The starting design is a 70-residue minibinder that lays its first helix across a Burkholderiales [ribosomal protein bS18]-alanine N-acetyltransferase. Every structure and every effect described here is computed rather than measured.

Target sequence: MREVDVDDVMQIELAAYPFPWSAGNFNDSIRSGYFCRVGRDDGRLVGYFLMLMIIDEAHLLNITVDPALHGRGYGLALLEHVEACARAHDMASILLEVRPSNARALAIYERYGYKRIGTRRKYYPAPNNTREDAIVMRFKL

Starting binder sequence: MPFSGESSREERRRQLAIAAVRHMIRFMYDSGGVDLEYLYDMAYEEVEEFMSEEEFREFFEEVIEEVERR

The two are predicted to dock like this:
């Protein structure tokens, strides 16, 4: 992912989430040297992920598939790519956060092999100026 | 006498904790509607093992300024 990709990424991000990342968050991630990847199928942007790798632990900060393309295996393909990338950089594990209310993502991560290890209280924005906790999950490599 | 492996693990833990907290502050502040006092306290709890409160205050202000410059 390059800064020139962020406008296209934002189209998907805005469609995917009621509380999307800002373009600033994506640009900051790129400028900070995070592993920021786009997935394309026949030139079409289908999804992306951003991962912070520090020594032997990776933090998967965002993984997203275009909602119009859900149910076609792209989510699993992105997760496999995340795992392969983390292994190639000698990571010991991958960490992520997920909303308790995101039953679809929770099911995908658990089926893939992620385990619940903790909670970050009031991590996510939610309606009516409230916040939702995050479930912290870990995949051992 | 400290073990070399333990020093490496502590430094890995420190670096990841600081990087994760920087991302958490950016994300939560940029999303809006966060109580700054709560954000400060929660973020400090994640790194208090690795930073004095004086160091953390300076770090927190720097991260907030970076977000505000956008």
């Amino acid at each position: 992912m390059r800064e020139v990709d962020v406008d296209d990424v934002m189209q998907i991000e805005l469609a995917a989430y009621p509380f999307p990342w800002s373009a600033g968050n994506f640009n900051d991630s790129i400028r900070s040297g995070y592993f920021c990847r786009v997935g394309r199928d026949d030139g079409r942007l289908v999804g992306y992920f951003l991962m912070l790798m520090i020594i032997d632990e990776a933090h998967l900060l965002n993984i997203t598939v275009d909602p119009a393309l859900h149910g076609r295996g792209y989510g699993l393909a992105l997760l496999e790519h995340v795992e392969a990338c983390a292994r190639a950089h000698d990571m010991a594990s991958i960490l992520l956060e997920v909303r308790p209310s995101n039953a679809r993502a929770l099911a995908i991560y658990e089926r893939y092999g992620y385990k619940r290890i903790g909670t970050r209280r009031k991590y996510y924005p939610a309606p009516n100026n409230t916040r939702e906790d995050a479930i912290v999950m870990r995949f051992k490599l | 006498m400290p073990f070399s492996g333990e020093s490496s693990r502590e430094e890995r833990r420190r670096q990841l904790a600081i990087a994760a907290v920087r991302h958490m502050i950016r994300f939560m502040y940029d999303s809006g509607g966060v109580d700054l006092e709560y954000l400060y306290d929660m973020a400090y709890e994640e790194v208090e093992e690795f930073m004095s409160e004086e160091e953390f205050r300076e770090f927190f202000e720097e991260v907030i300024e970076e977000v505000e410059r956008r």

Early in that helix, binder R12, L16 and A19 cover the target stretch from I54 to E57, with R12 forming a salt bridge to target D56. Further along, binder H23 rests on target W21 and L61, while binder M24, F27 and M28 gather around target Y123. Binder R26 and D30 hydrogen-bond to target S32 and S22, respectively, and binder S31, G32 and V34 meet target R131. From the second helix, binder Y38 and E46 reach the target segment from R120 to K122, and the binder's terminal R70 pairs with target D28. Each variant is built on the best design so far, called the reference, and compared with it.

Together, F27→L and E46→N may make the binder less potent at binding than the starting design. In the reference, binder F27 lies against target W21, Y123 and Y124, and binder E46 forms a salt bridge with target R120. The substitutions remove both an aromatic ring and a complementary charge. The variant cannot be placed reliably on the target, and neither change can be singled out as the cause.

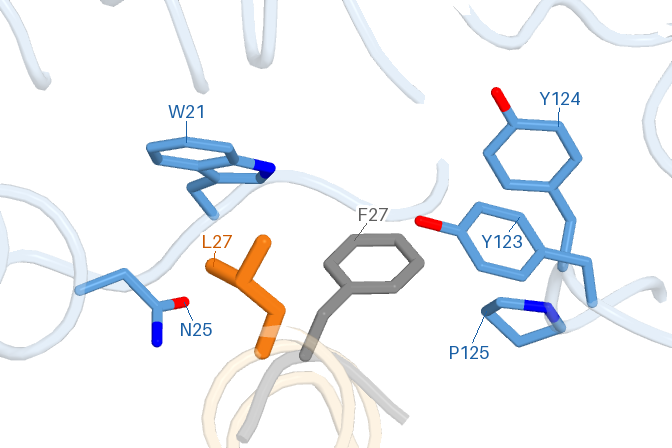
F27→L near target W21, Y123 and Y124, with the old side chain in gray, the new one in orange and target residues in blue. Each close-up shows one of several predicted models, with close polar atoms joined by dashes; the description keeps to bonds found in a majority of the models.

For R12→V with Q15→F, the predicted outcome is a loss of affinity. Binder R12 leans on target I55 and pairs with D56, whereas binder Q15 only grazes target I54 and I55. Valine cannot keep the salt bridge, and phenylalanine adds bulk that may not fit, but the variant's pose is too uncertain to confirm either explanation. The starting design remains the reference.

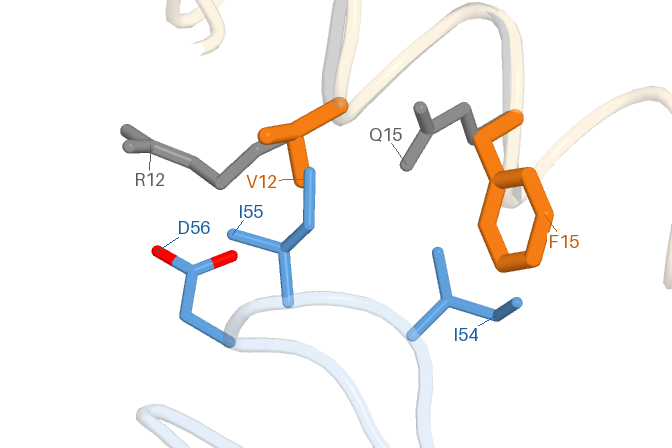
R12→V and Q15→F, laid onto the earlier design's pose, beside target I54, I55 and D56.

Introducing L16→I is expected to raise binding. Both side chains pack against target I54 and E57, so the contacts alone do not explain the gain. Isoleucine is the same size as leucine but branches closer to the backbone, which may suit the shape of this surface. I16 is carried forward into the new reference.

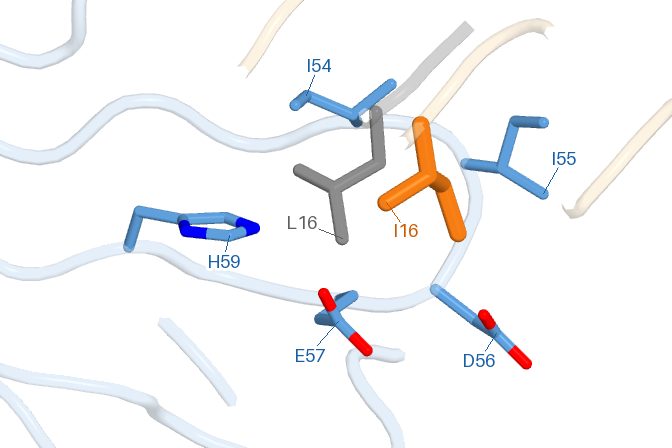
L16→I beside target I54, I55 and E57.

For the I16→G variant, the modelled strength of binding shrinks sharply. Glycine has no side chain to replace the packing against target I54 and E57, and its flexibility tends to destabilize a helix. Either effect could contribute, although no dependable pose emerges to show what happens.

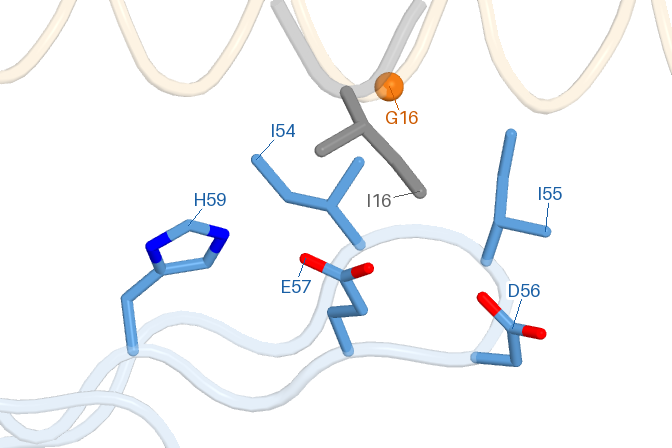
I16→G with target I54, E57 and H59.

R70→K may render the binder far less potent at binding than the reference. Binder R70 lies against target G24 and D28, hydrogen-bonding to the backbone of the former and forming a salt bridge with the latter. The lysine variant's placement is unresolved. Since lysine keeps the positive charge, the result suggests that arginine's flat guanidinium group, which can donate hydrogen bonds in several directions, matters here.

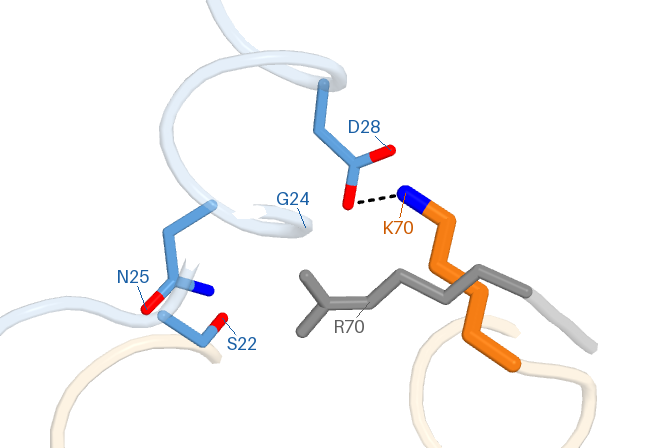
R70→K near target G24, N25 and D28.

With I16→V, the prediction is a loss of affinity. Valine still touches target I54 and E57 and also meets I55, so no missing partner accounts for the decline. It shares isoleucine's branching but is a carbon smaller. Taken with leucine and glycine, this suggests that the site favors isoleucine's combination of volume and shape, and I16 stays.

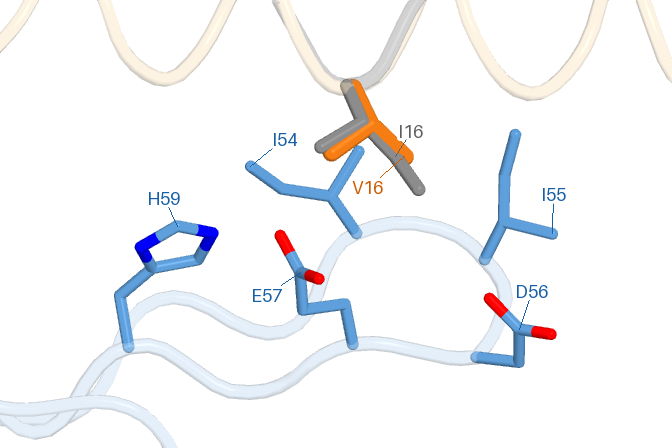
I16→V alongside target I54, I55 and E57.

Introducing R12→E and M42→E together is predicted to strengthen binding. Binder E12 still rests on target I55 but gives up the salt bridge to target D56, which binder R9 takes over. On the second helix, binder M42 only brushes target R121, whereas E42 forms a salt bridge with it. Elsewhere, binder I16 gains contact with target I55, and binder D30 loses its hydrogen bond to target S22. The new charge pairing plausibly helps, though the gain cannot be assigned to either substitution alone. Both enter the reference.

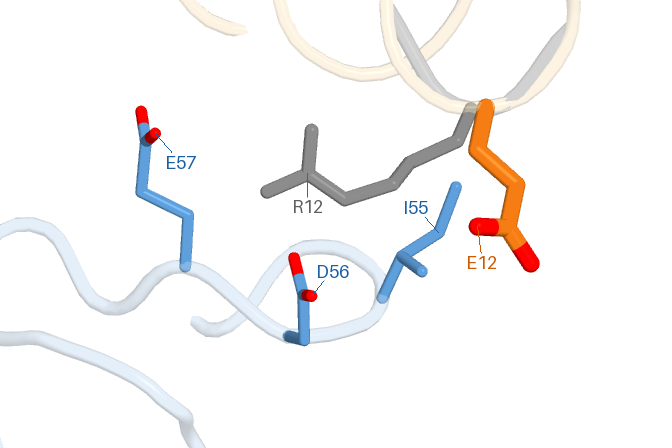
R12→E next to target I55, D56 and E57.

For the F27→Y variant, computed binding strength falls steeply. In the current reference, binder F27 nestles against target Y123 and Y124. Tyrosine keeps the ring and adds only a hydroxyl, which may lack room or a hydrogen-bonding partner among these aromatics. That remains an inference, because the variant has no trustworthy pose.

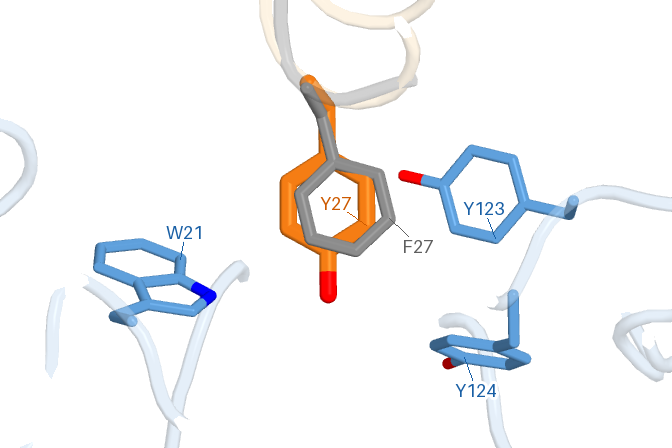
F27→Y, laid onto the earlier design's pose, among target W21, Y123 and Y124.

F27→R may leave the binder less able to bind the target than the reference. Arginine keeps the contact with target Y123 but loses the one with Y124. Its long side chain can lie along a ring, yet a charged group is probably a poor replacement for a nonpolar one in this cluster. F27 is retained.

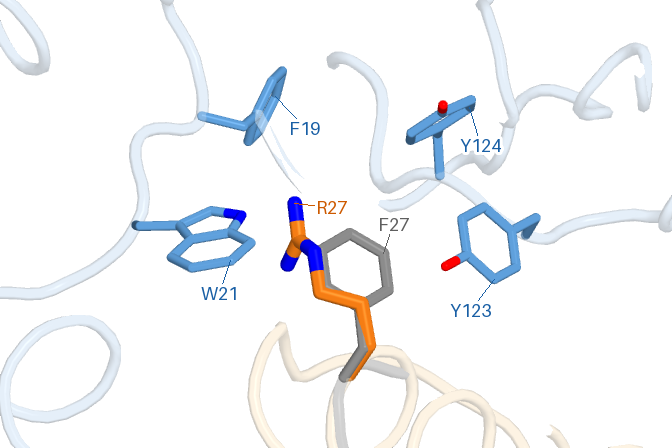
F27→R with target F19, W21, Y123 and Y124.

For Y38→D, the predicted result is a gain of affinity. Binder Y38 hydrogen-bonds to the backbone of target R121 and lies against K122. Aspartate gives up that hydrogen bond but stays against target K122 and forms a salt bridge with it, while binder E42 now also packs against target R121. An acidic side chain appears to suit this run of basic target residues, and D38 joins the reference.

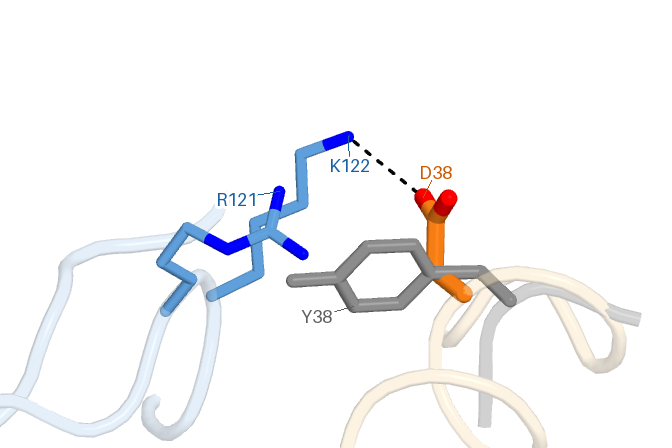
Y38→D beside target R121 and K122.

Introducing E12→R with F27→M is expected to lower binding greatly. Binder R12 recovers its salt bridge to target D56, but binder R9 loses its own, so one pairing merely replaces another. Binder M27 touches target W21 and no longer reaches Y123 or Y124. The bridge from binder E46 to target R120 also disappears. This variant alone cannot divide the loss between the substitutions, and neither is kept.

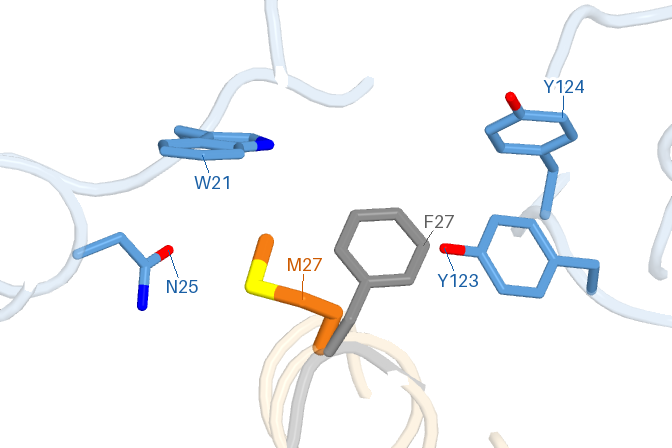
F27→M near target W21, N25, Y123 and Y124.

For the V34→I variant, the predicted strength of binding persists at about the reference level. Either side chain at this binder loop position rests against target R131, so the extra carbon finds no new partner. The salt bridge between binder E46 and target R120 is lost, with little apparent net effect. The reference keeps V34.

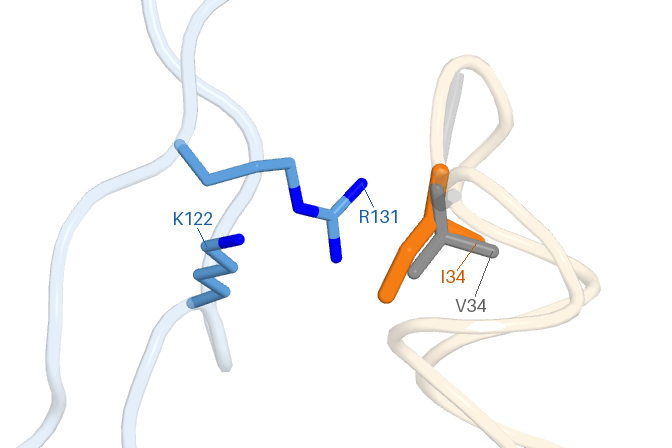
V34→I beside target K122 and R131.

R9→S may make the binder less potent at binding its target. Binder R9 supplies the salt bridge to target D56 in the reference, whereas the short, uncharged serine makes no lasting contact with the target. This suggests that a positive partner for D56 remains useful after the role has passed from binder position 12 to position 9. R9 stays.

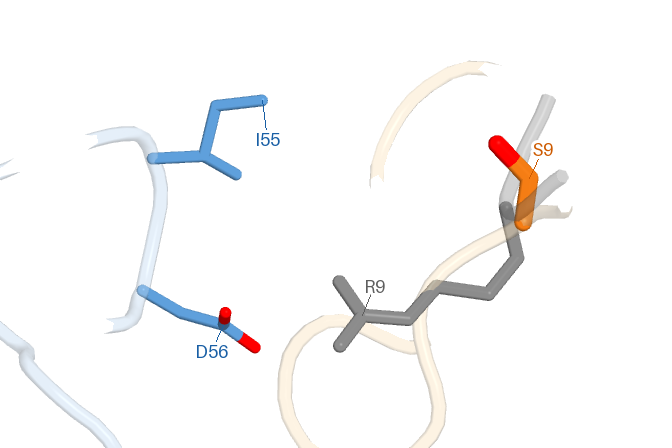
R9→S near target I55 and D56.

For F27→M on its own, the computed outcome is a loss of affinity. Methionine again holds on to target W21 while losing Y123 and Y124, so a flexible hydrophobic chain seems unable to stand in for the broad ring. The decline is smaller than when E12→R accompanies it on the same reference, implying that arginine at binder position 12 carries its own cost, at least alongside M27.

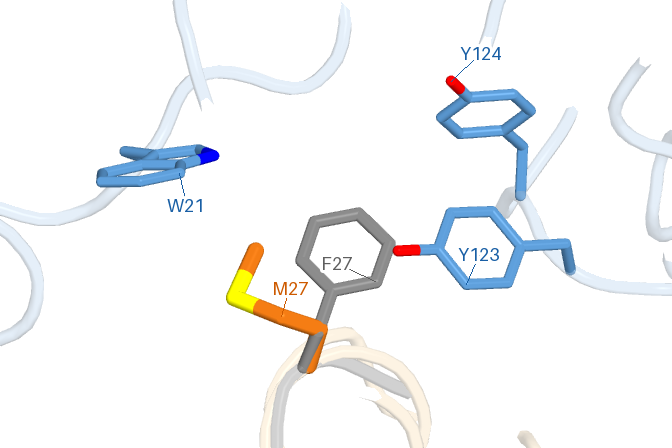
F27→M among target W21, Y123 and Y124.

Introducing M28→E is predicted to weaken binding severely. Binder M28 lies against target Y123, and the glutamate variant cannot be positioned with any certainty. A likely reason is that a carboxylate is costly to draw out of water and press against an aromatic ring. Acids suit binder positions that face basic side chains directly, but that preference apparently does not extend to this one.

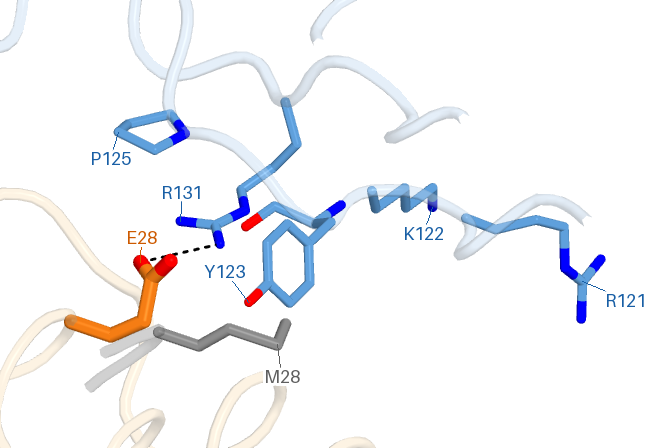
M28→E with target K122, Y123, P125 and R131.

For the A20→V variant, the modelled strength of binding grows. Binder A20 scarcely reaches target I54 and H59, while the larger valine settles against H59. Binder H23 gains packing against target W21, and the hydrogen bonds from binder R26 and D30 to target S32 and S22 return, although binder M24 loses a contact with target R120. Valine may fill a small gap and help seat the rest of the helix. It is carried forward.

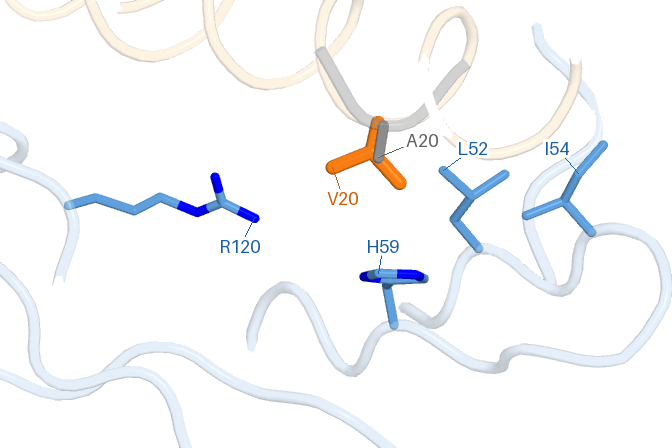
A20→V beside target L52, I54, H59 and R120.

This last variant is the best design overall, combining R12→E, L16→I, A20→V, Y38→D and M42→E. It is predicted to bind far better than the starting design, and its interface is modelled with confidence.

Final binder sequence: MPFSGESSREEERRQIAIAVVRHMIRFMYDSGGVDLEDLYDEAYEEVEEFMSEEEFREFFEEVIEEVERR

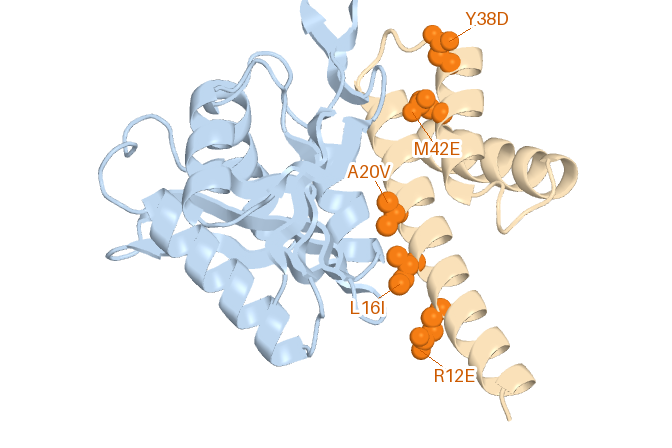
The whole final complex, with the target in pale blue, the binder in pale orange and the side chains that differ from the start as orange spheres.

Against this target, the predictions favor a closely fitted, largely nonpolar face on the binder's first helix. Phenylalanine at position 27 spans target W21, Y123 and Y124, supported by binder H23, M24 and M28. Isoleucine at position 16 suits the surface formed by target I54, I55 and E57, and valine at position 20 reaches target H59.

Around that core, they favor complementary charges. Binder D38, E42, E45 and E46 present an acidic second helix to target R120, R121 and K122. Binder R9 pairs with target D56 when glutamate occupies position 12, and binder R70 holds target D28 and the backbone of G24.

The changes to avoid, by these predictions, are replacing binder F27 with tyrosine, methionine or arginine, shrinking I16, putting an acid at position 28 and removing the charge of R9. Even a conservative exchange such as lysine for R70 is disfavored, so a side chain's shape deserves as much attention as its chemical class.